Minibinder variants against a bacterial AAA domain-containing protein

The starting design was a helical minibinder of 94 residues that sat against its target, a bacterial AAA domain-containing protein, mainly through helices 3 and 4. Every structure and binding outcome described here was computed, not measured.

Target sequence: MKIENNIIKYYLKNVMFITGTAYAGKSTMAAMLAERYGLMHCGENYHFRFPRELLVRERQPNLCYFDTMKDWQEFLQRTPDEYEKWIFESAREAAEIEVAELISLSQNERVIADTNIPLDLLHEIADYHQVAVMLSPQAMSVENFFDREDAEKTFLREQIMQAEDPACTMENFKACIALVNSKEHYEEYANSGFFTLVREDTTADTKETTLERLAKHFGLTL

Starting binder: DALFILEQFKIVVSKGDYSKSFRKLFYSFYEKMKKVLERLKKVEDSDDGDEEKEKELRKEAQKKFEDFFKEARKFPEDYKQFTKLAGRVMQFGR

The predicted pose of the binder on its target:
Amino acid sequence: MKIENNIIKYYLKNVMFITGTAYAGKSTMAAMLAERYGLMHCGENYHFRFPRELLVRERQPNLCYFDTMKDWQEFLQRTPDEYEKWIFESAREAAEIEVAELISLSQNERVIADTNIPLDLLHEIADYHQVAVMLSPQAMSVENFFDREDAEKTFLREQIMQAEDPACTMENFKACIALVNSKEHYEEYANSGFFTLVREDTTADTKETTLERLAKHFGLTL
Amino acid sequence: DALFILEQFKIVVSKGDYSKSFRKLFYSFYEKMKKVLERLKKVEDSDDGDEEKEKELRKEAQKKFEDFFKEARKFPEDYKQFTKLAGRVMQFGR
Repeated sequence: MKIENNIIKYYLKNVMFITGTAYAGKSTMAAMLAERYGLMHCGENYHFRFPRELLVRERQPNLCYFDTMKDWQEFLQRTPDEYEKWIFESAREAAEIEVAELISLSQNERVIADTNIPLDLLHEIADYHQVAVMLSPQAMSVENFFDREDAEKTFLREQIMQAEDPACTMENFKACIALVNSKEHYEEYANSGFFTLVREDTTADTKETTLERLAKHFGLTL
Repeated sequence: DALFILEQFKIVVSKGDYSKSFRKLFYSFYEKMKKVLERLKKVEDSDDGDEEKEKELRKEAQKKFEDFFKEARKFPEDYKQFTKLAGRVMQFGR
């Protein structure tokens, strides 16, 4: 049985979505909006509330990848095309979980979500005023991916260094990142038809201005 | 969000079948790393913008992760299980 979009849309009417590229400030803005306006905050990866043991390999093969891969060397040896497919198909699988979670969470309160739900699905399940796209051209720079040392990138670098050919493995992974953050994908967000904010200069402190523009777009008042 | 990721690692270890030695290694790492990340968050949230202190704390956190992974590899079955499950928390390429 499939649930029709008009039904889903009704139950999601109290949800606000932020999507877009890395380095655009999505997570920061979602958290700030939630605190300022008293919203339920669904940060990146909130679909992890769904029990892992209930995932079905045939239904969510990409979300199950870490359970079925042989080791991290297999993960790192995937081609750019395989990596890109995995990234975007896993986001599509997770979108069903996200929708179910958001329906549950938004019955009694307004929700702000930092989401990777695909743009075509956002057009089906949300109104214009519920979706903001945040972009940064710096997402297209592979070098920016490794600019900040954090837990995720430290772990990834450790796995690359264990490969038989670490330099080749790093080059392949940089090609994966370049494809996922390609100009084509940036333009898909830019041409989405949703309200769009572009962060041209990531060194400038524009947080309060960006927050006010988002609040106005979402119709949030104190 | 490094603190969120660290807490998810704790959940992974607490619910899995890990050796006593690996659990001890992990929880020692967890307690030390949590303190560093809480200090880093305070500096990042500060209006004073102490960039040198932030950089120092990031290097300290990176060092602690590197040391943990180095020691964790000495438990190959635990390491393999941990890294596969921890990978679900880390969304590379975004």

Binder helix 3 ran along target E149, A151, F155 and E158. Helix 4 also met target F155 and reached across to R52, F66, M69 and W72 before ending in a short loop. Each mutant was built from, and compared with, the best design so far, called the incumbent. All substitutions were in the binder.

1. Y79Q and G87M, both in helix 4, were together predicted to weaken binding. Binder Y79 had hydrogen-bonded to target Q159 and Q162, while G87 had only grazed target F66 and W72. The mutant could not be placed reliably, so lost hydrogen bonds and crowding both remained possible causes.

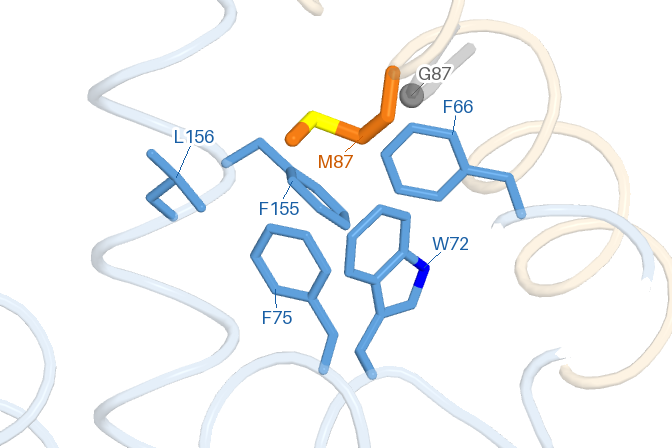
G87M near target F66, W72 and F155, with the old side chain in gray, the new one in orange and target residues in blue. Only one of the repeated predictions is pictured each time, with dashes for its possible hydrogen bonds; the discussion ignores those that don't recur across predictions.

2. With Q91F in helix 4, the design was predicted to bind far more tightly and became the incumbent. The glutamine had rested on target N45, whereas the phenylalanine settled among target F66, F75 and W86, probably gaining from burial in this aromatic pocket. The binder shifted: its F92 left target W72, F75 and E152 and picked up F48, and its A86 reached target F155.

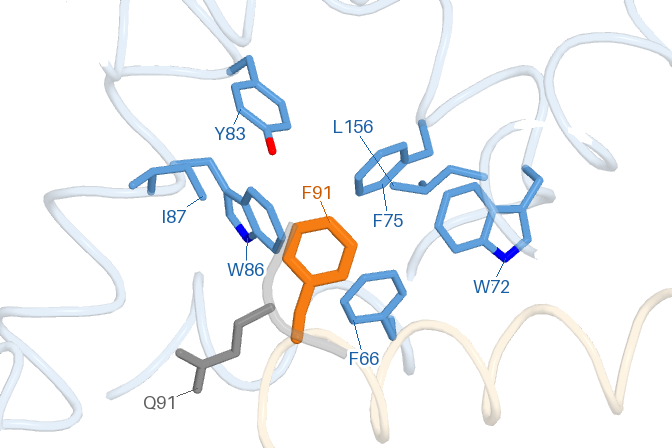
Q91F with target F66, W72, F75 and W86.

3. Combining Q62Y in helix 3 with G87W in helix 4 was computed to be very unfavorable. Binder Q62 had touched target E149, but the tyrosine found no stable partner. The tryptophan pressed against target W72, A151, E152 and F155, and the binder moved, its F69 losing target F155 and E158. The large ring may have pried helix 3 away, though neither substitution was tested alone.

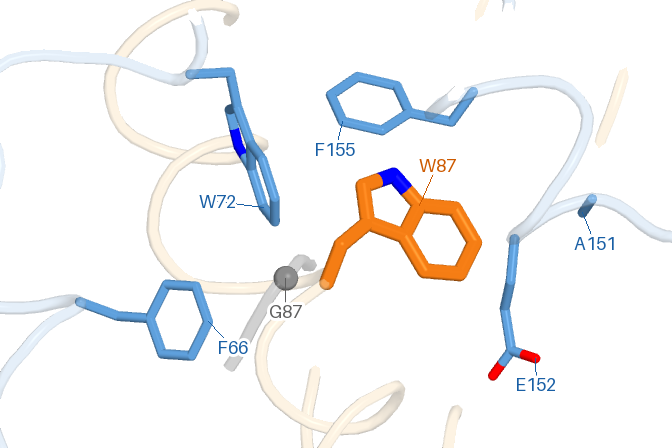
G87W with target W72, A151, E152 and F155.

4. Q62S left predicted binding essentially unchanged, and the incumbent stayed. Serine replaced the packing against target E149 with hydrogen bonds to E149 and T154. Such bonds compete with water, which may explain why they brought no net gain.

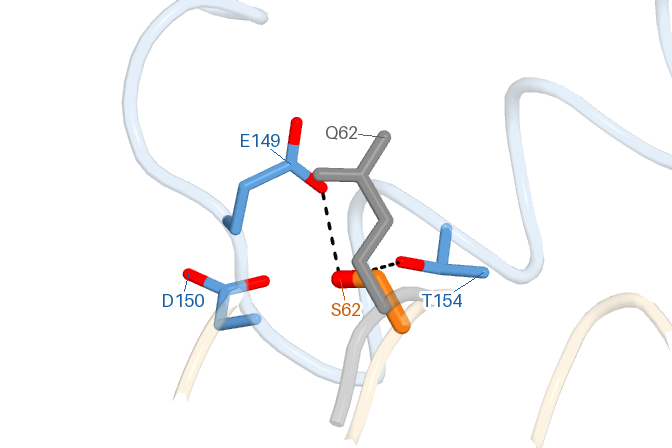
Q62S beside target E149, D150 and T154.

5. The helix 4 mutant F92E was predicted to bind more weakly. The ring had nestled against target F48, L63, F66, W86 and S90. Glutamate instead formed a salt bridge with target R52, and binder F91 lost target F75 and W86. One charge pair apparently could not repay so much nonpolar packing.

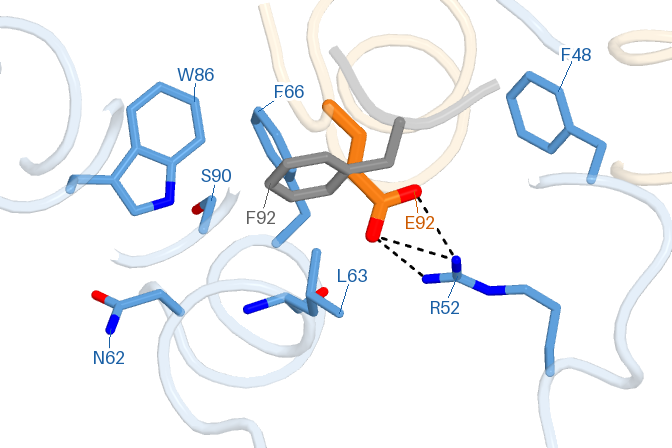
F92E with target F48, R52, L63, F66 and W86.

6. T83Y, in helix 4, caused a large drop in predicted binding. The threonine had lain against target F155 and shared a backbone hydrogen bond with target W72. No dependable placement emerged for the mutant, so the idea that tyrosine was too bulky remained an inference.

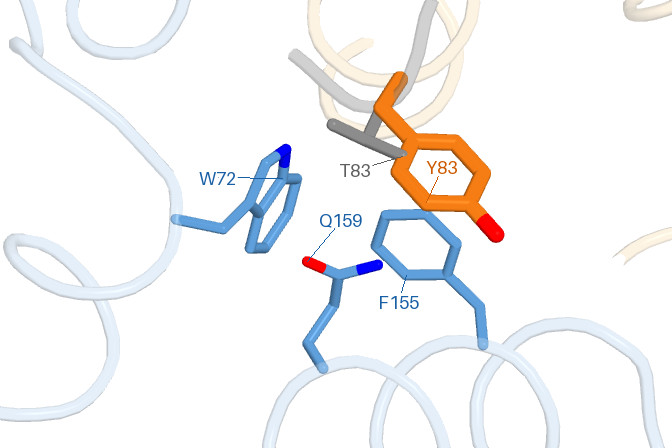
T83Y near target W72, F155 and Q159.

7. The neighboring substitution K84L was computed to be unfavorable. Lysine had lain along target M69 and hydrogen-bonded to its backbone, while leucine merely brushed that loop and target F66. A shorter side chain with no hydrogen-bond donor presumably held the loop less well.

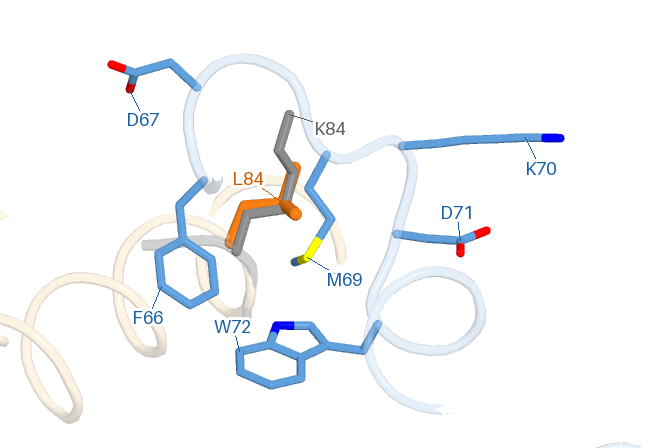
K84L beside target M69, K70, D71 and W72.

8. G93W, in the terminal loop, gave weaker predicted binding. Glycine had skimmed target F48. Tryptophan reached target W72, F75, F145, L156 and F173, with a backbone hydrogen bond to Y83. However, the binder repositioned, and helix 3 lost contacts with target T154, E158 and Q162, which may have outweighed the new packing.

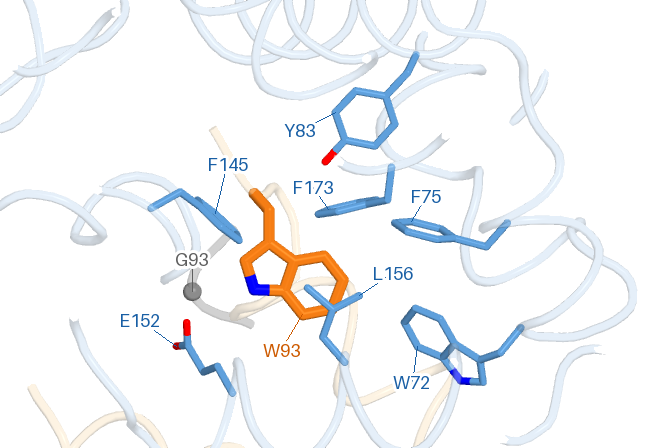
G93W with target W72, F75, Y83, F145, L156 and F173, the old binder overlaid on the new pose.

9. Reversing a helix 3 charge with R73E was computed to be unfavorable. Arginine had formed a salt bridge with target E158 and leaned on Q162, whereas glutamate offered only a hydrogen bond to Q162. Trading a complementary charge for a like one near target E158 was the likely cost.

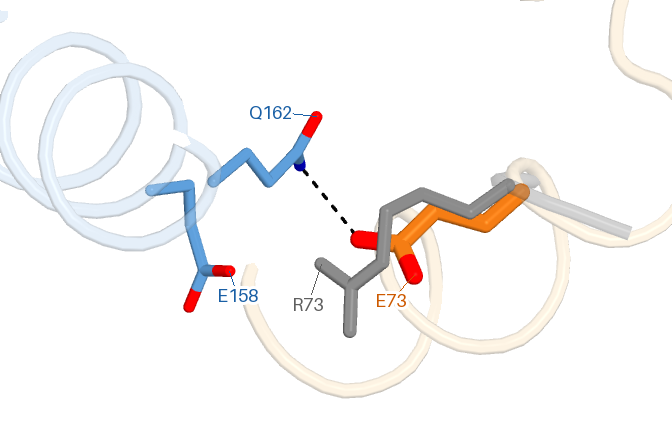
R73E with target E158 and Q162.

10. The single mutant G87N was predicted to bind far more weakly. Glycine had sat just within reach of target F66, W72 and F155, and with asparagine there was no trustworthy pose. Together with the methionine and tryptophan double mutants, this suggested that helix 4 passed too close to the target here to accept a larger residue.

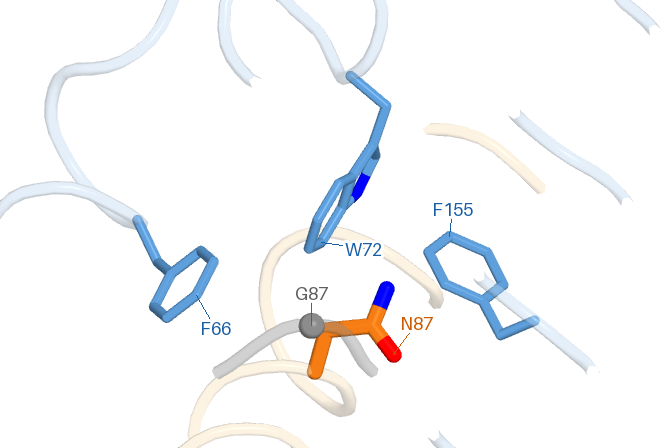
G87N near target F66, W72 and F155.

11. A86N, also in helix 4, lowered predicted affinity. Alanine had rested against target F155, but asparagine made no lasting contact. The binder shifted, and its Y79 lost the hydrogen bond to target Q162. A small nonpolar group seemed to suit the aromatic surface better than an amide.

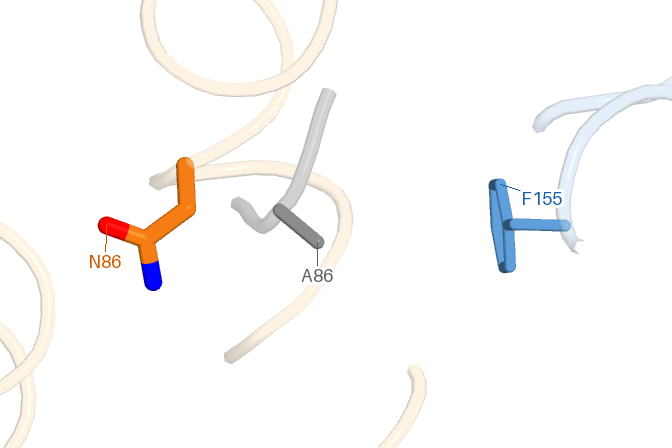
A86N beside target F155.

12. With F69R in helix 3, the design was predicted to bind more weakly. Phenylalanine had covered target F155 and E158. Arginine made a salt bridge to E158 but gave up F155, and neighboring binder residues lost target E149, T154 and Q162. Nonpolar cover appeared to matter more here than charge pairing.

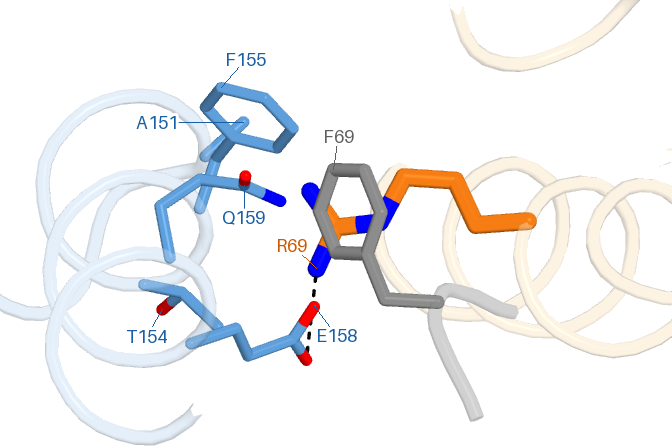
F69R with target T154, F155 and E158.

13. At the same position, F69L was computed to be favorable and was carried forward alongside Q91F. Leucine touched target F155 and E158 just as phenylalanine had. It preserved the packing that arginine had lost, but the contacts did not explain its advantage over the ring.

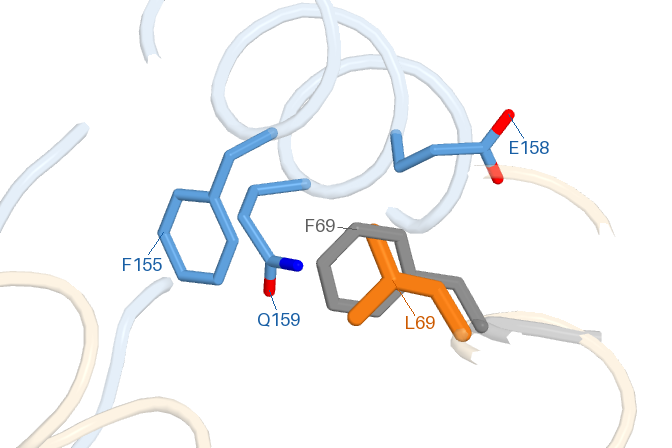
F69L with target F155, E158 and Q159.

14. The mutant carrying E66L in helix 3 and M90F in helix 4 was predicted to bind more tightly and became the incumbent. Binder E66 had placed a negative charge near target E158, whereas leucine packed against target T154 and E158. Binder F90 kept the methionine's partners, target A151, E152 and F155. Relief of repulsion, a better-fitting ring or both could have contributed, as the two were not separated.

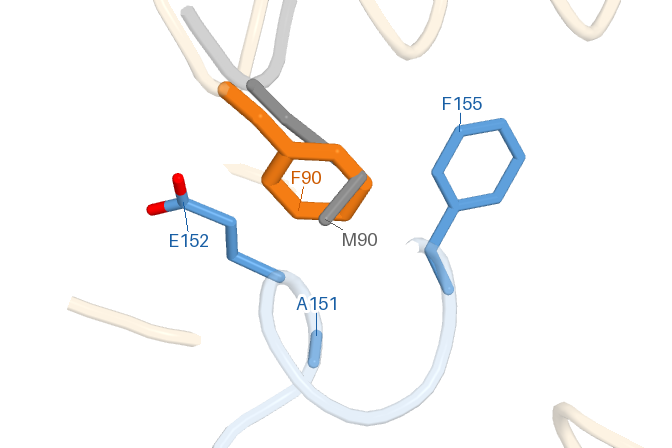
M90F beside target A151, E152 and F155.

15. F91Y in helix 4 and R94K in the terminal loop were together computed to be about neutral and were not kept. Tyrosine retained target F66, F75, W86 and I87 and added a hydrogen bond to Y83. Arginine had bonded to the backbone of target F48, and lysine extended this to R49 and F50. The extra polar contacts brought no evident gain, perhaps because polar groups must shed water to form them.

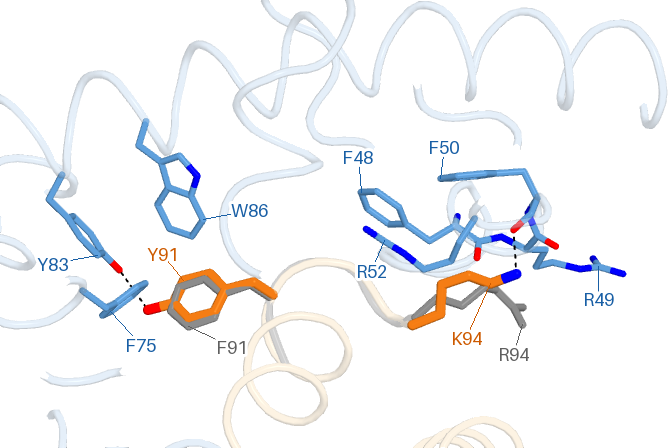
F91Y and R94K with target F48, R49, F50, F75, Y83 and W86.

16. Pairing F65Y in helix 3 with Y79H in helix 4 gave much weaker predicted binding. Binder Y65 kept the phenylalanine's contacts with target A151 and F155 and added T154. Binder H79 scarcely reached target Q159 and Q162, to which Y79 had hydrogen-bonded. Losing those bonds was a plausible cause, consistent with mutant 1, but Y79 was never changed alone.

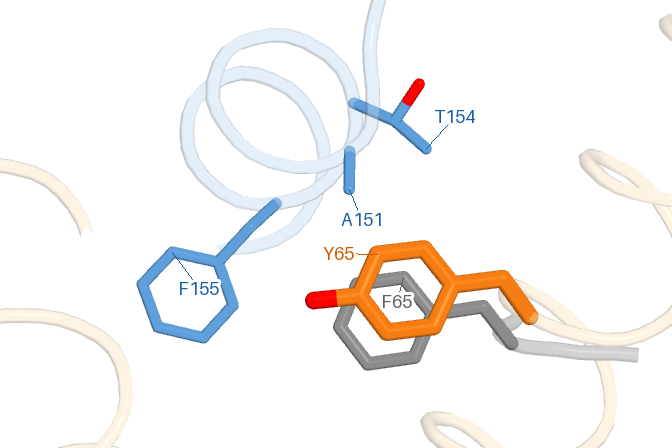
F65Y near target A151, T154 and F155.

The best design overall was mutant 14, carrying E66L, F69L, M90F and Q91F. It was predicted to bind far more tightly than the start, and its interface was modelled with confidence.

Final binder: DALFILEQFKIVVSKGDYSKSFRKLFYSFYEKMKKVLERLKKVEDSDDGDEEKEKELRKEAQKKFLDFLKEARKFPEDYKQFTKLAGRVFFFGR

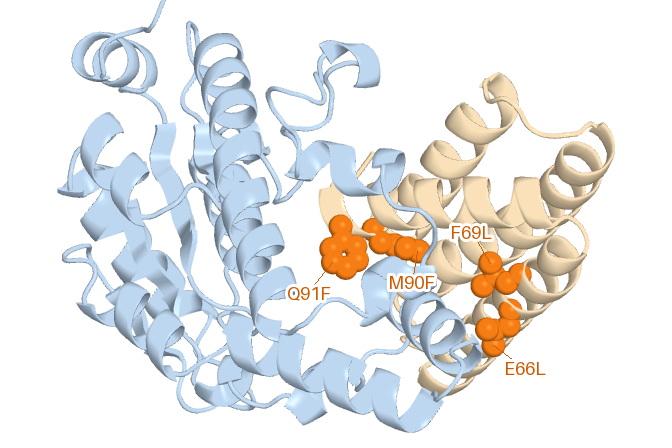
The final complex, with the target in pale blue, the binder in pale orange and side chains that differ from the start as orange spheres.

Against this target, the predictions favored nonpolar packing on two patches. On the first, aromatic rings at binder positions 91 and 92 lay against target F48, F66, F75 and W86. On the second, binder F65, L69, T83, A86 and F90 surrounded target F155, with leucine preferred at 69. Binder L66 extended this patch, though its benefit was seen only together with F90. At the edges, the predictions favored keeping binder K84 for the backbone of target M69, binder R73 near target E158 and Q162, and probably binder Y79 for target Q159 and Q162.

Where helix 4 ran close to the target, the models preferred the small binder residues T83, A86 and G87. They disfavored larger residues at those sites, tryptophan at binder position 93, and the charged replacements tried at 69 and 92. Added hydrogen bonds or salt bridges did not by themselves improve predicted binding.